Minibinder variants against a bacterial peptidyl-prolyl isomerase

The target is a peptidyl-prolyl cis-trans isomerase from Pseudomonadota, an enzyme that speeds rotation about the peptide bond preceding proline.

Target sequence: MRKSLIASLALLALCSQTHATEVDILTNQGTIRVDLNDEAAPKSVANFLRYADEGFYNGTIFHRVIRGFMVQGGGFTKDLERKTTHKAVAYEGDNGLANNRGTLAMARTQDPNSATSQFFINQVDNAFLNHGARGAAGYTVFGEVVSGMDIVDAISAVPTSTVGPYQNVPTEPVIIESITRVN

Starting minibinder, 91 residues: MFRIGGRTVEIFKRGGRWYIRYRDEELDETVRLKEFILYLRNDLLPGEEPEDYTEDDISDEQEEAWVRLLREELRQSSMFYDLLAEHLRRR

Computed backbone of the complex, before any changes:
Amino acid sequence: MRKSLIASLALLALCSQTHATEVDILTNQGTIRVDLNDEAAPKSVANFLRYADEGFYNGTIFHRVIRGFMVQGGGFTKDLERKTTHKAVAYEGDNGLANNRGTLAMARTQDPNSATSQFFINQVDNAFLNHGARGAAGYTVFGEVVSGMDIVDAISAVPTSTVGPYQNVPTEPVIIESITRVN
Amino acid sequence: MFRIGGRTVEIFKRGGRWYIRYRDEELDETVRLKEFILYLRNDLLPGEEPEDYTEDDISDEQEEAWVRLLREELRQSSMFYDLLAEHLRRR
Repeated sequence: MRKSLIASLALLALCSQTHATEVDILTNQGTIRVDLNDEAAPKSVANFLRYADEGFYNGTIFHRVIRGFMVQGGGFTKDLERKTTHKAVAYEGDNGLANNRGTLAMARTQDPNSATSQFFINQVDNAFLNHGARGAAGYTVFGEVVSGMDIVDAISAVPTSTVGPYQNVPTEPVIIESITRVN
Repeated sequence: MFRIGGRTVEIFKRGGRWYIRYRDEELDETVRLKEFILYLRNDLLPGEEPEDYTEDDISDEQEEAWVRLLREELRQSSMFYDLLAEHLRRR
């Protein structure tokens, strides 16, 4: 009985290691823990982790936050200077994951294959962002918040203003201090 | 016609062009649907940079897809009522 329990725990630990990668998004508003879906969005997850591992996100901001919709960041410094990115990642938005509350997705231009570093966290269910919803490609979901949605909600509600061509910019910068692997 | 509380939205085609009308106690405004789509695309959708889309960037097929989407969303949620009102009050 005890040997059977130990073997079961070892098997569960092994299965845990084959599941998704977790990261902590440390912000000046608190820490958001995210589970990344390697299976559903392997290229998008690899792209995101490459930026995180390089320290690219350190000192970037959530530059565009909209209460009742989403919070977007990972491309600009607090001075609204766009950071230089690697080549774009292929679109994976047809992976069956919906843009529900708490999911992470890749921001992009009109070209579905144009995502680079910028991502957003859905504050609510945003079905109109899903693949096919507008008769077009959607936004690739690649992860999900597992703790810190209260921090996402708080970020979405901060005061904002327009700064030049940029709308919905937090008046006090919401800074991503780091994005690091949990294990 | 779509309604939530004292607010109504209507999406209709007239003279080959799509329009959207919003009404509440204070507003009764009709604009071209492409104007609202541009507001959503330039100010809402998660782009990498401030977007500069114009009406020429919206094909007839894309506009028809937006009509279907907006009709579905207006049945299920007040979000697009709020966004439309915000756009119209800022004009």

The target site has a hydrophobic region (Phe69, Phe120, Phe128, Leu129, Tyr139) bordered by polar residues (Arg64, Gln72, Arg82, Arg108, Gln118). The binder lays the end of its first helix and the following loop across it, while its second and third helices approach target Phe128 and Arg134. All structures and outcomes here are computational predictions, not measurements. Each mutant is built from and compared with the current lead, initially the starting design.

1. Leu44Tyr with Leu45Tyr ranks worse. Both leucines rest against target Phe128 and hydrogen-bond through their backbones to target Arg64. Two larger, more polar rings may fit poorly here, but the mutant cannot be placed reliably, so its contacts are unknown.

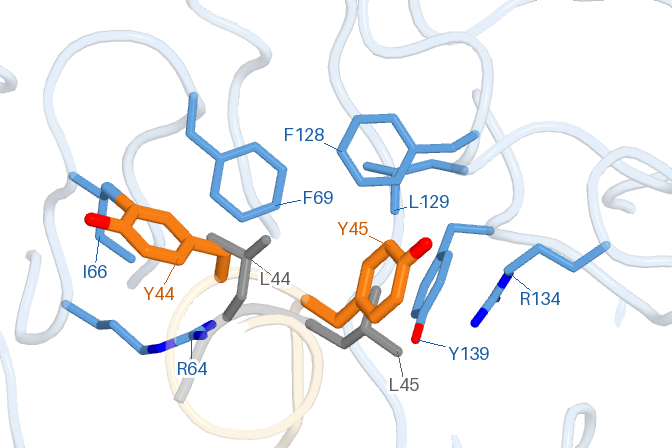
Leu44Tyr and Leu45Tyr near target Arg64, Phe69 and Phe128, with old side chains gray, new ones orange and target residues blue. In every panel, a dashed line is a polar contact in that particular model; a bond that most other predictions lack is treated as absent in the text.

2. Pro46Glu with Pro50Tyr is predicted to diminish binding. In the binder loop, Pro46 sits among target Ala107, Phe120, Leu129 and Tyr139, while Pro50 meets target Pro165 and Tyr166. A charge in the hydrophobic pocket is plausibly costly, though the modelled complex is too uncertain to show this.

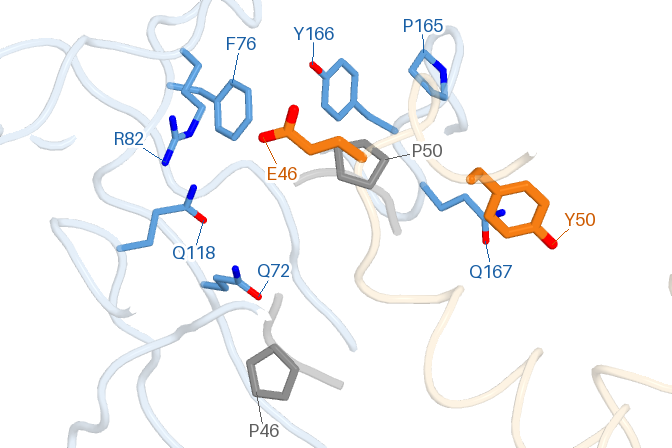
Pro46Glu and Pro50Tyr, laid onto the earlier pose, with target Gln72, Arg82, Pro165 and Tyr166.

3. Leu44Ile with Met79Leu ranks far better. At the end of the first helix, Ile44 keeps target Arg64 and Phe69 but lets go of Phe128. In the third helix, Leu79 retains methionine's contact with target Phe128 and adds Phe69. The pair may fit these rings more neatly, although neither can be credited alone. This mutant becomes the current lead.

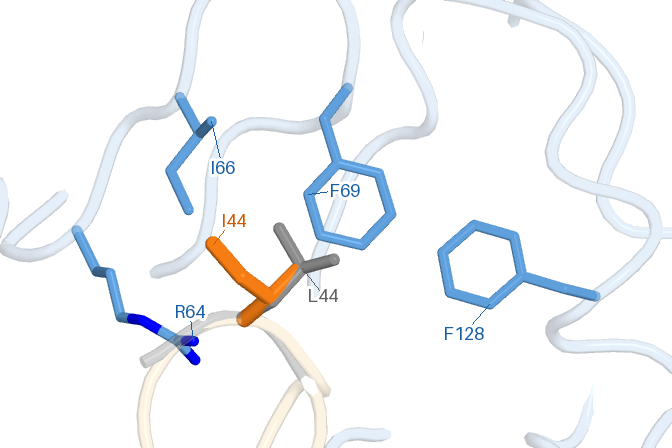
Leu44Ile beside target Arg64, Ile66, Phe69 and Phe128.

4. The predicted effect of Ile44Tyr, Pro46Ala, Glu49Tyr and Glu51Arg is strongly negative. In the current lead, Ile44 touches target Phe69, Pro46 occupies the pocket, Glu49 forms a salt bridge with target Arg82, and Glu51 grazes target Thr109. Shrinking the proline and removing the charge pair could both hurt, but no dependable arrangement emerges for the mutant.

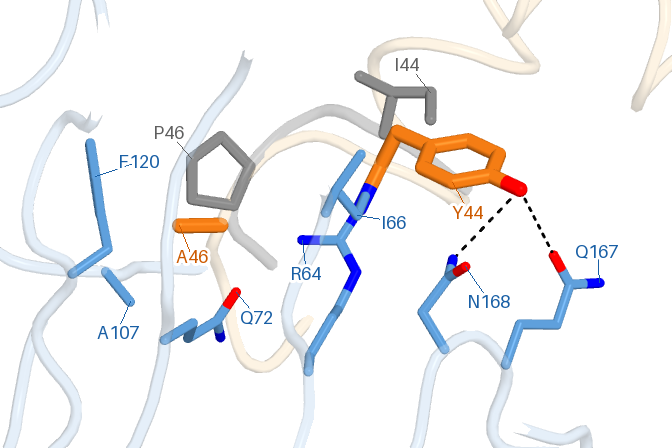
Pro46Ala and Ile44Tyr with target Arg64, Ile66, Ala107 and Phe120.

5. Gln76Lys is predicted to be tolerated, ranking about the same. This second-helix glutamine has no consistent partner, and lysine only brushes target Ala127, suggesting a peripheral position. The current lead stays.

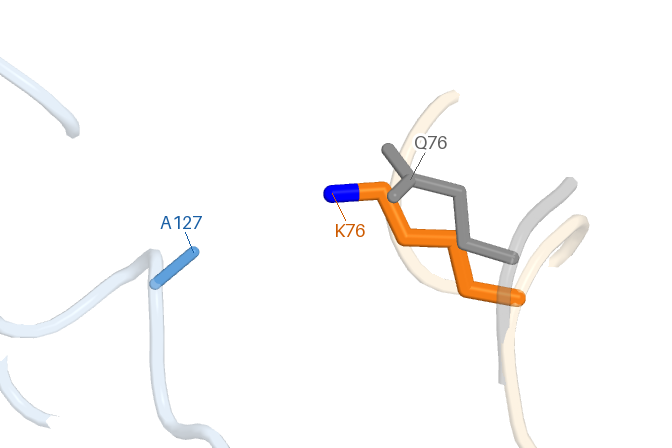
Gln76Lys near target Ala127.

6. With Asp43Leu, Gly47Arg, Tyr53Thr and Ala65Leu, the modelled interaction gets much weaker. Binder positions 43, 47 and 53 lose hydrogen bonds to target Gln167, Gln72 and Gln110, respectively. Leu43 and Leu65 gain packing against target Phe69 and Arg134, but the binder shifts and its Ile44 backbone releases target Arg64. Arginine may be too large for the place glycine occupies.

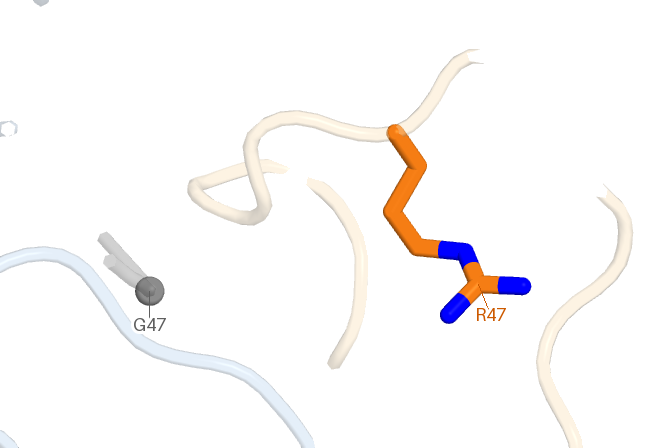
Gly47Arg, with the old binder laid onto the new pose and no target residue close enough to draw.

7. Ile44Leu, Gly47Gln, Pro50Asn and Glu73Pro together rank far worse. Leu44 regains target Phe128 as binder Leu79 loses it. Gln47 lacks glycine's backbone bond to target Gln72, and Asn50 largely gives up target Pro165 and Tyr166. Binder Glu73 makes little contact, but a proline there could distort the second helix.

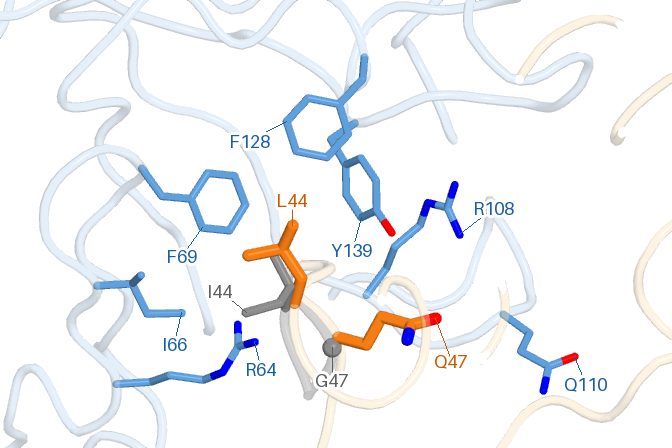
Ile44Leu and Gly47Gln with target Arg64, Phe69, Arg108 and Phe128.

8. Glu48Ala with Leu69Phe is predicted to be damaging. Alanine loses the loop glutamate's salt bridge to target Arg82 and its hydrogen bonds to Thr116, which a new backbone bond to target Arg108 may not repay. In the second helix, Phe69 keeps target Phe128 and Arg134 and trades Ala133 for Ala127. Its bulk may also contribute.

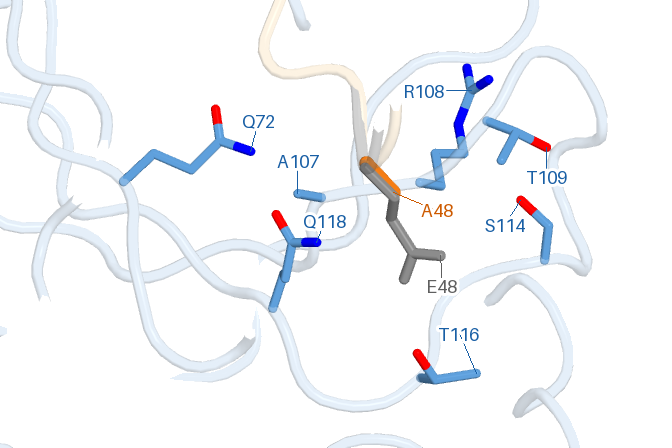
Glu48Ala among target Arg108, Thr116 and Gln118.

9. Leu45Trp with Leu79Arg is predicted to diminish binding sharply. Trp45 keeps leucine's partners, reaches target Leu129 and Arg134, and hydrogen-bonds to Tyr139. Arg79 leaves target Phe69 and Phe128 for hydrogen bonds with Asn126 and the Asp125 backbone. Lost hydrophobic cover may outweigh these additions, or the tryptophan may itself be crowded.

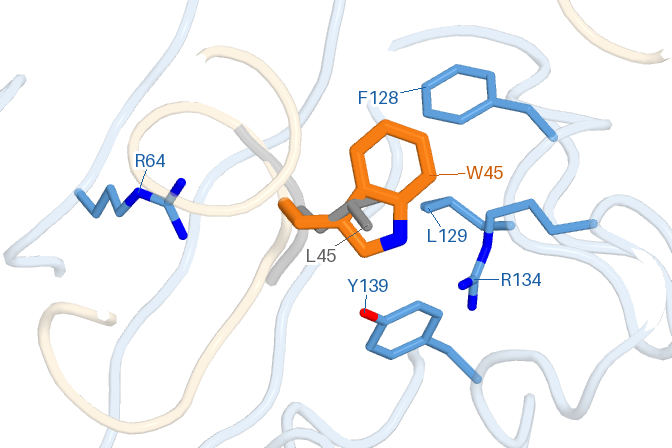
Leu45Trp with target Phe128, Leu129, Arg134 and Tyr139.

10. Leu45Asp with Glu48Lys ranks far worse. The binder adopts a different pose, with Asp45 away from target Arg64, Phe128 and Tyr139, and Lys48 lacking any stable partner. Both changes look chemically mismatched: one brings a charge to an aromatic surface, and the other reverses the charge facing target Arg82.

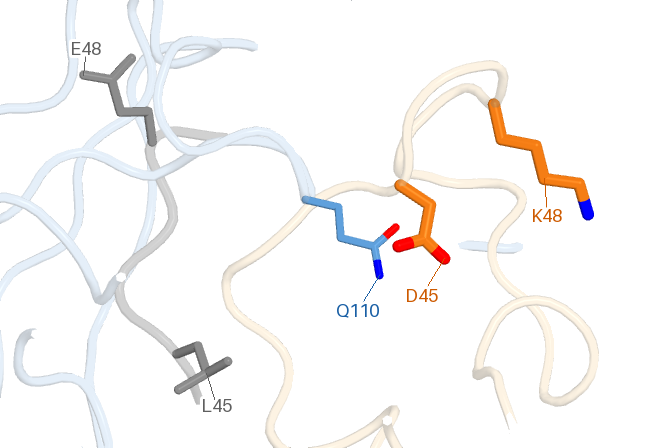
Glu48Lys and Leu45Asp with target Gln110, the old binder laid onto the new pose.

11. Arg41Leu, Gly47Ser, Glu48Met and Gln76Lys together are predicted to boost binding. Met48 gives up the salt bridge and the bonds to target Thr116, but adds packing against target Ala107 and Ala115, and its backbone now bonds to Arg82 and Arg108. Ser47 preserves the backbone bond to target Gln72. Position 41 swaps a glancing contact with target Gln110 for one with Arg134, and Lys76 stays unengaged. Elsewhere, binder Glu51 bonds to target Gln110, while binder Pro50 loses its packing. Methionine's long nonpolar chain is a plausible cause of the gain, but is not tested alone. All four mutations pass into the current lead.

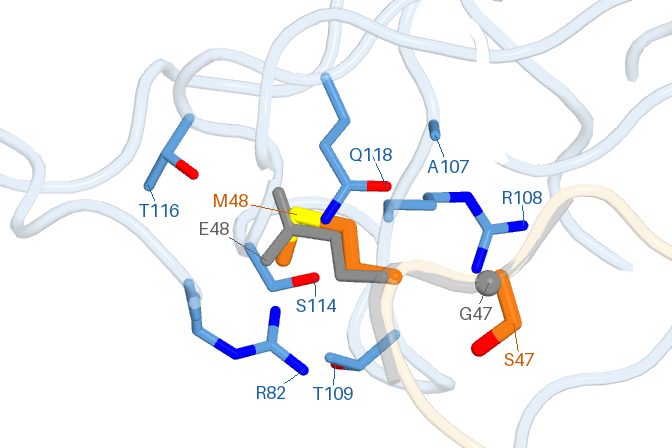
Glu48Met and Gly47Ser with target Arg82, Ala107, Arg108 and Gln118.

12. For Leu45Asn, Met48Asp, Tyr53Arg and Leu69Phe, the predicted effect is strongly negative. Asn45 loses target Phe128 and Tyr139. Asp48 loses target Ala107 and Ala115, though it bonds to the Thr109 backbone. Binder positions 53 and 69 keep their partners, so the likelier cost is short polar side chains replacing hydrophobic ones in the loop.

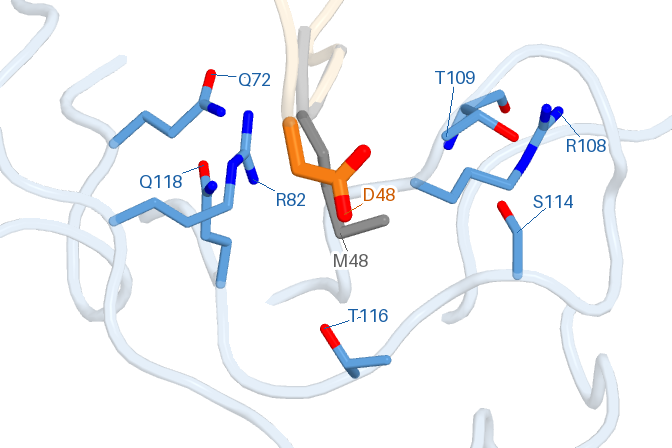
Met48Asp among target Arg82, Arg108, Thr109 and Gln118.

13. Pro46Leu with Asp52Thr makes the modelled interaction much weaker. Leu46 keeps proline's contacts and adds target Phe69, Met70, Gln72 and Ala107. Position 52 only skims target Gln110 either way, while binder Glu51 loses its bond to that residue. These contacts do not readily explain so large a drop.

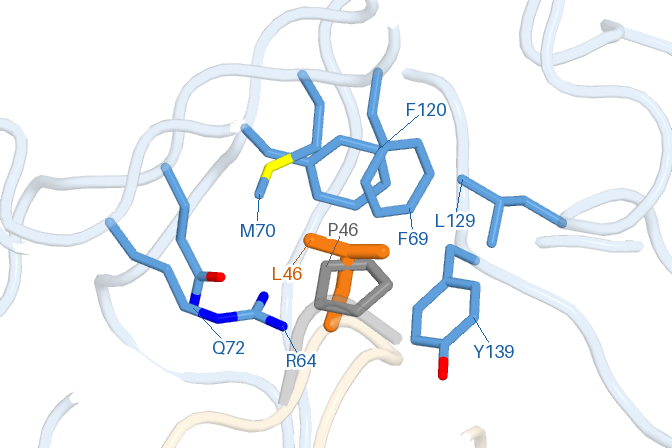
Pro46Leu surrounded by target Phe69, Met70, Phe120, Leu129 and Tyr139.

14. Pro46Val with Asp52Ile ranks far worse. Val46 gains the same target neighbours as leucine but loses Leu129, and Ile52 has no lasting contact. The backbone bond from position 46 to target Arg108 survives. Proline's ring may supply a shape and backbone restraint that extra packing cannot replace.

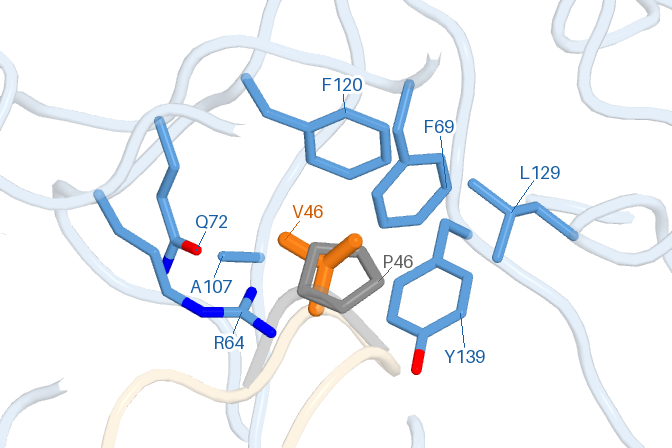
Pro46Val with target Phe69, Ala107, Phe120 and Tyr139.

15. The combination of Ile44Leu, Ser47Val, Glu49Ala and Tyr53Arg is predicted to be highly damaging. Ala49 no longer reaches target Thr109, and binder Met48 loses its backbone bond to target Arg82. Leu44 picks up target Phe128 as binder Trp66 leaves it, and Arg53 bonds to target Gln110. Val47 still holds target Gln72, though its branching may strain the loop. No single cause stands out.

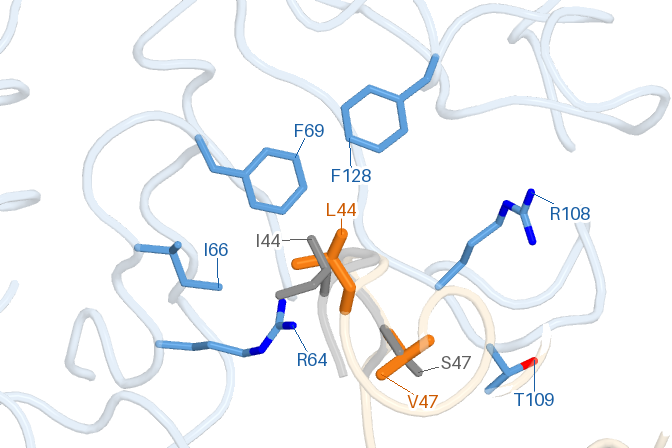
Ile44Leu and Ser47Val with target Arg64, Phe69, Arg108 and Phe128.

16. Leu69Val is predicted to be advantageous. Leucine lies against target Phe128, Ala133 and Arg134, whereas valine touches only Phe128. Binder Glu73 now meets that ring and binder Trp66 leaves it. The gain belongs to this single mutation, perhaps because a shorter side chain lets the second helix settle more comfortably. Val69 joins the current lead.

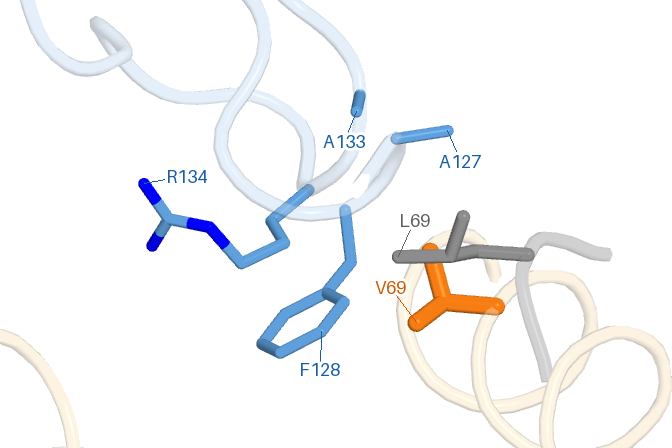
Leu69Val beside target Ala127, Phe128, Ala133 and Arg134.

17. Pro46Met with Glu73Lys ranks far worse. Met46 gains target Phe69, Met70 and Ala107 but loses Leu129. Lys73 leaves target Phe128 to hydrogen-bond with Asn126 and the Asp125 backbone. A flexible chain in place of proline, the lost helix packing, or both could be responsible.

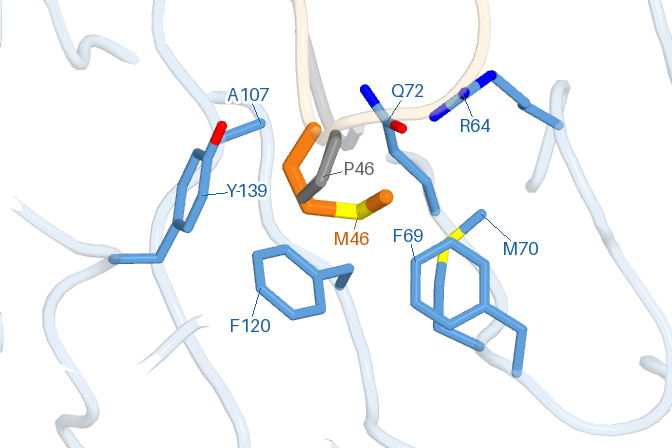
Pro46Met among target Phe69, Met70, Phe120 and Tyr139.

The best design overall is mutant 16, which carries Arg41Leu, Leu44Ile, Gly47Ser, Glu48Met, Leu69Val, Gln76Lys and Met79Leu. It ranks far better than the starting design, and its interface is predicted with confidence.

Final sequence: MFRIGGRTVEIFKRGGRWYIRYRDEELDETVRLKEFILYLLNDILPSMEPEDYTEDDISDEQEEAWVRVLREELRKSSLFYDLLAEHLRRR

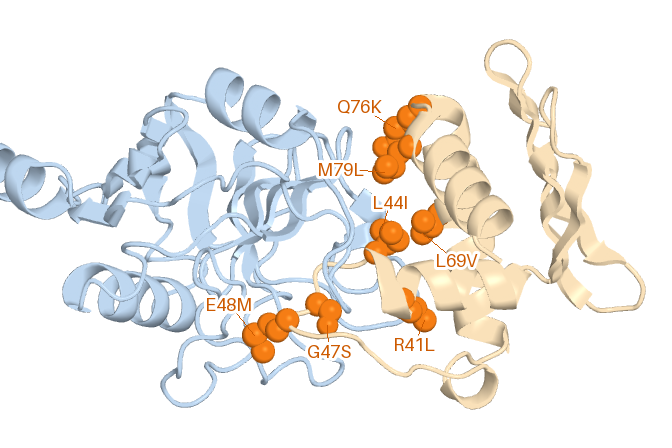
The final complex, with the target pale blue, the binder pale orange and side chains that differ from the start as orange spheres.

The predictions favor a binder whose residues 43 to 48 carry the interface, their backbone hydrogen-bonding to target Arg64, Gln72, Arg82, Arg108 and Gln118. The preferred side chains are isoleucine at 44 against target Ile66 and Phe69, leucine at 45 against target Phe128, and proline at 46 in the pocket of target Phe120, Leu129 and Tyr139. Position 47 appears to need a small residue, glycine or serine. Position 48 suits methionine, or glutamate with its polar network, whereas mutants with alanine, aspartate or lysine there all rank lower. On the helices, the predictions favor modest aliphatic residues: valine at 69 against target Phe128, and leucine at 79 against target Phe69.

They disfavor replacing binder Pro46, putting bulky or branched residues at 47, tyrosine at 44, polar or aromatic residues at 45, phenylalanine at 69, or arginine at 79. Apart from valine at 69, these preferences are inferred from combined mutations. Across the series, side-chain fit appears to matter more to predicted binding than simply touching more of the target.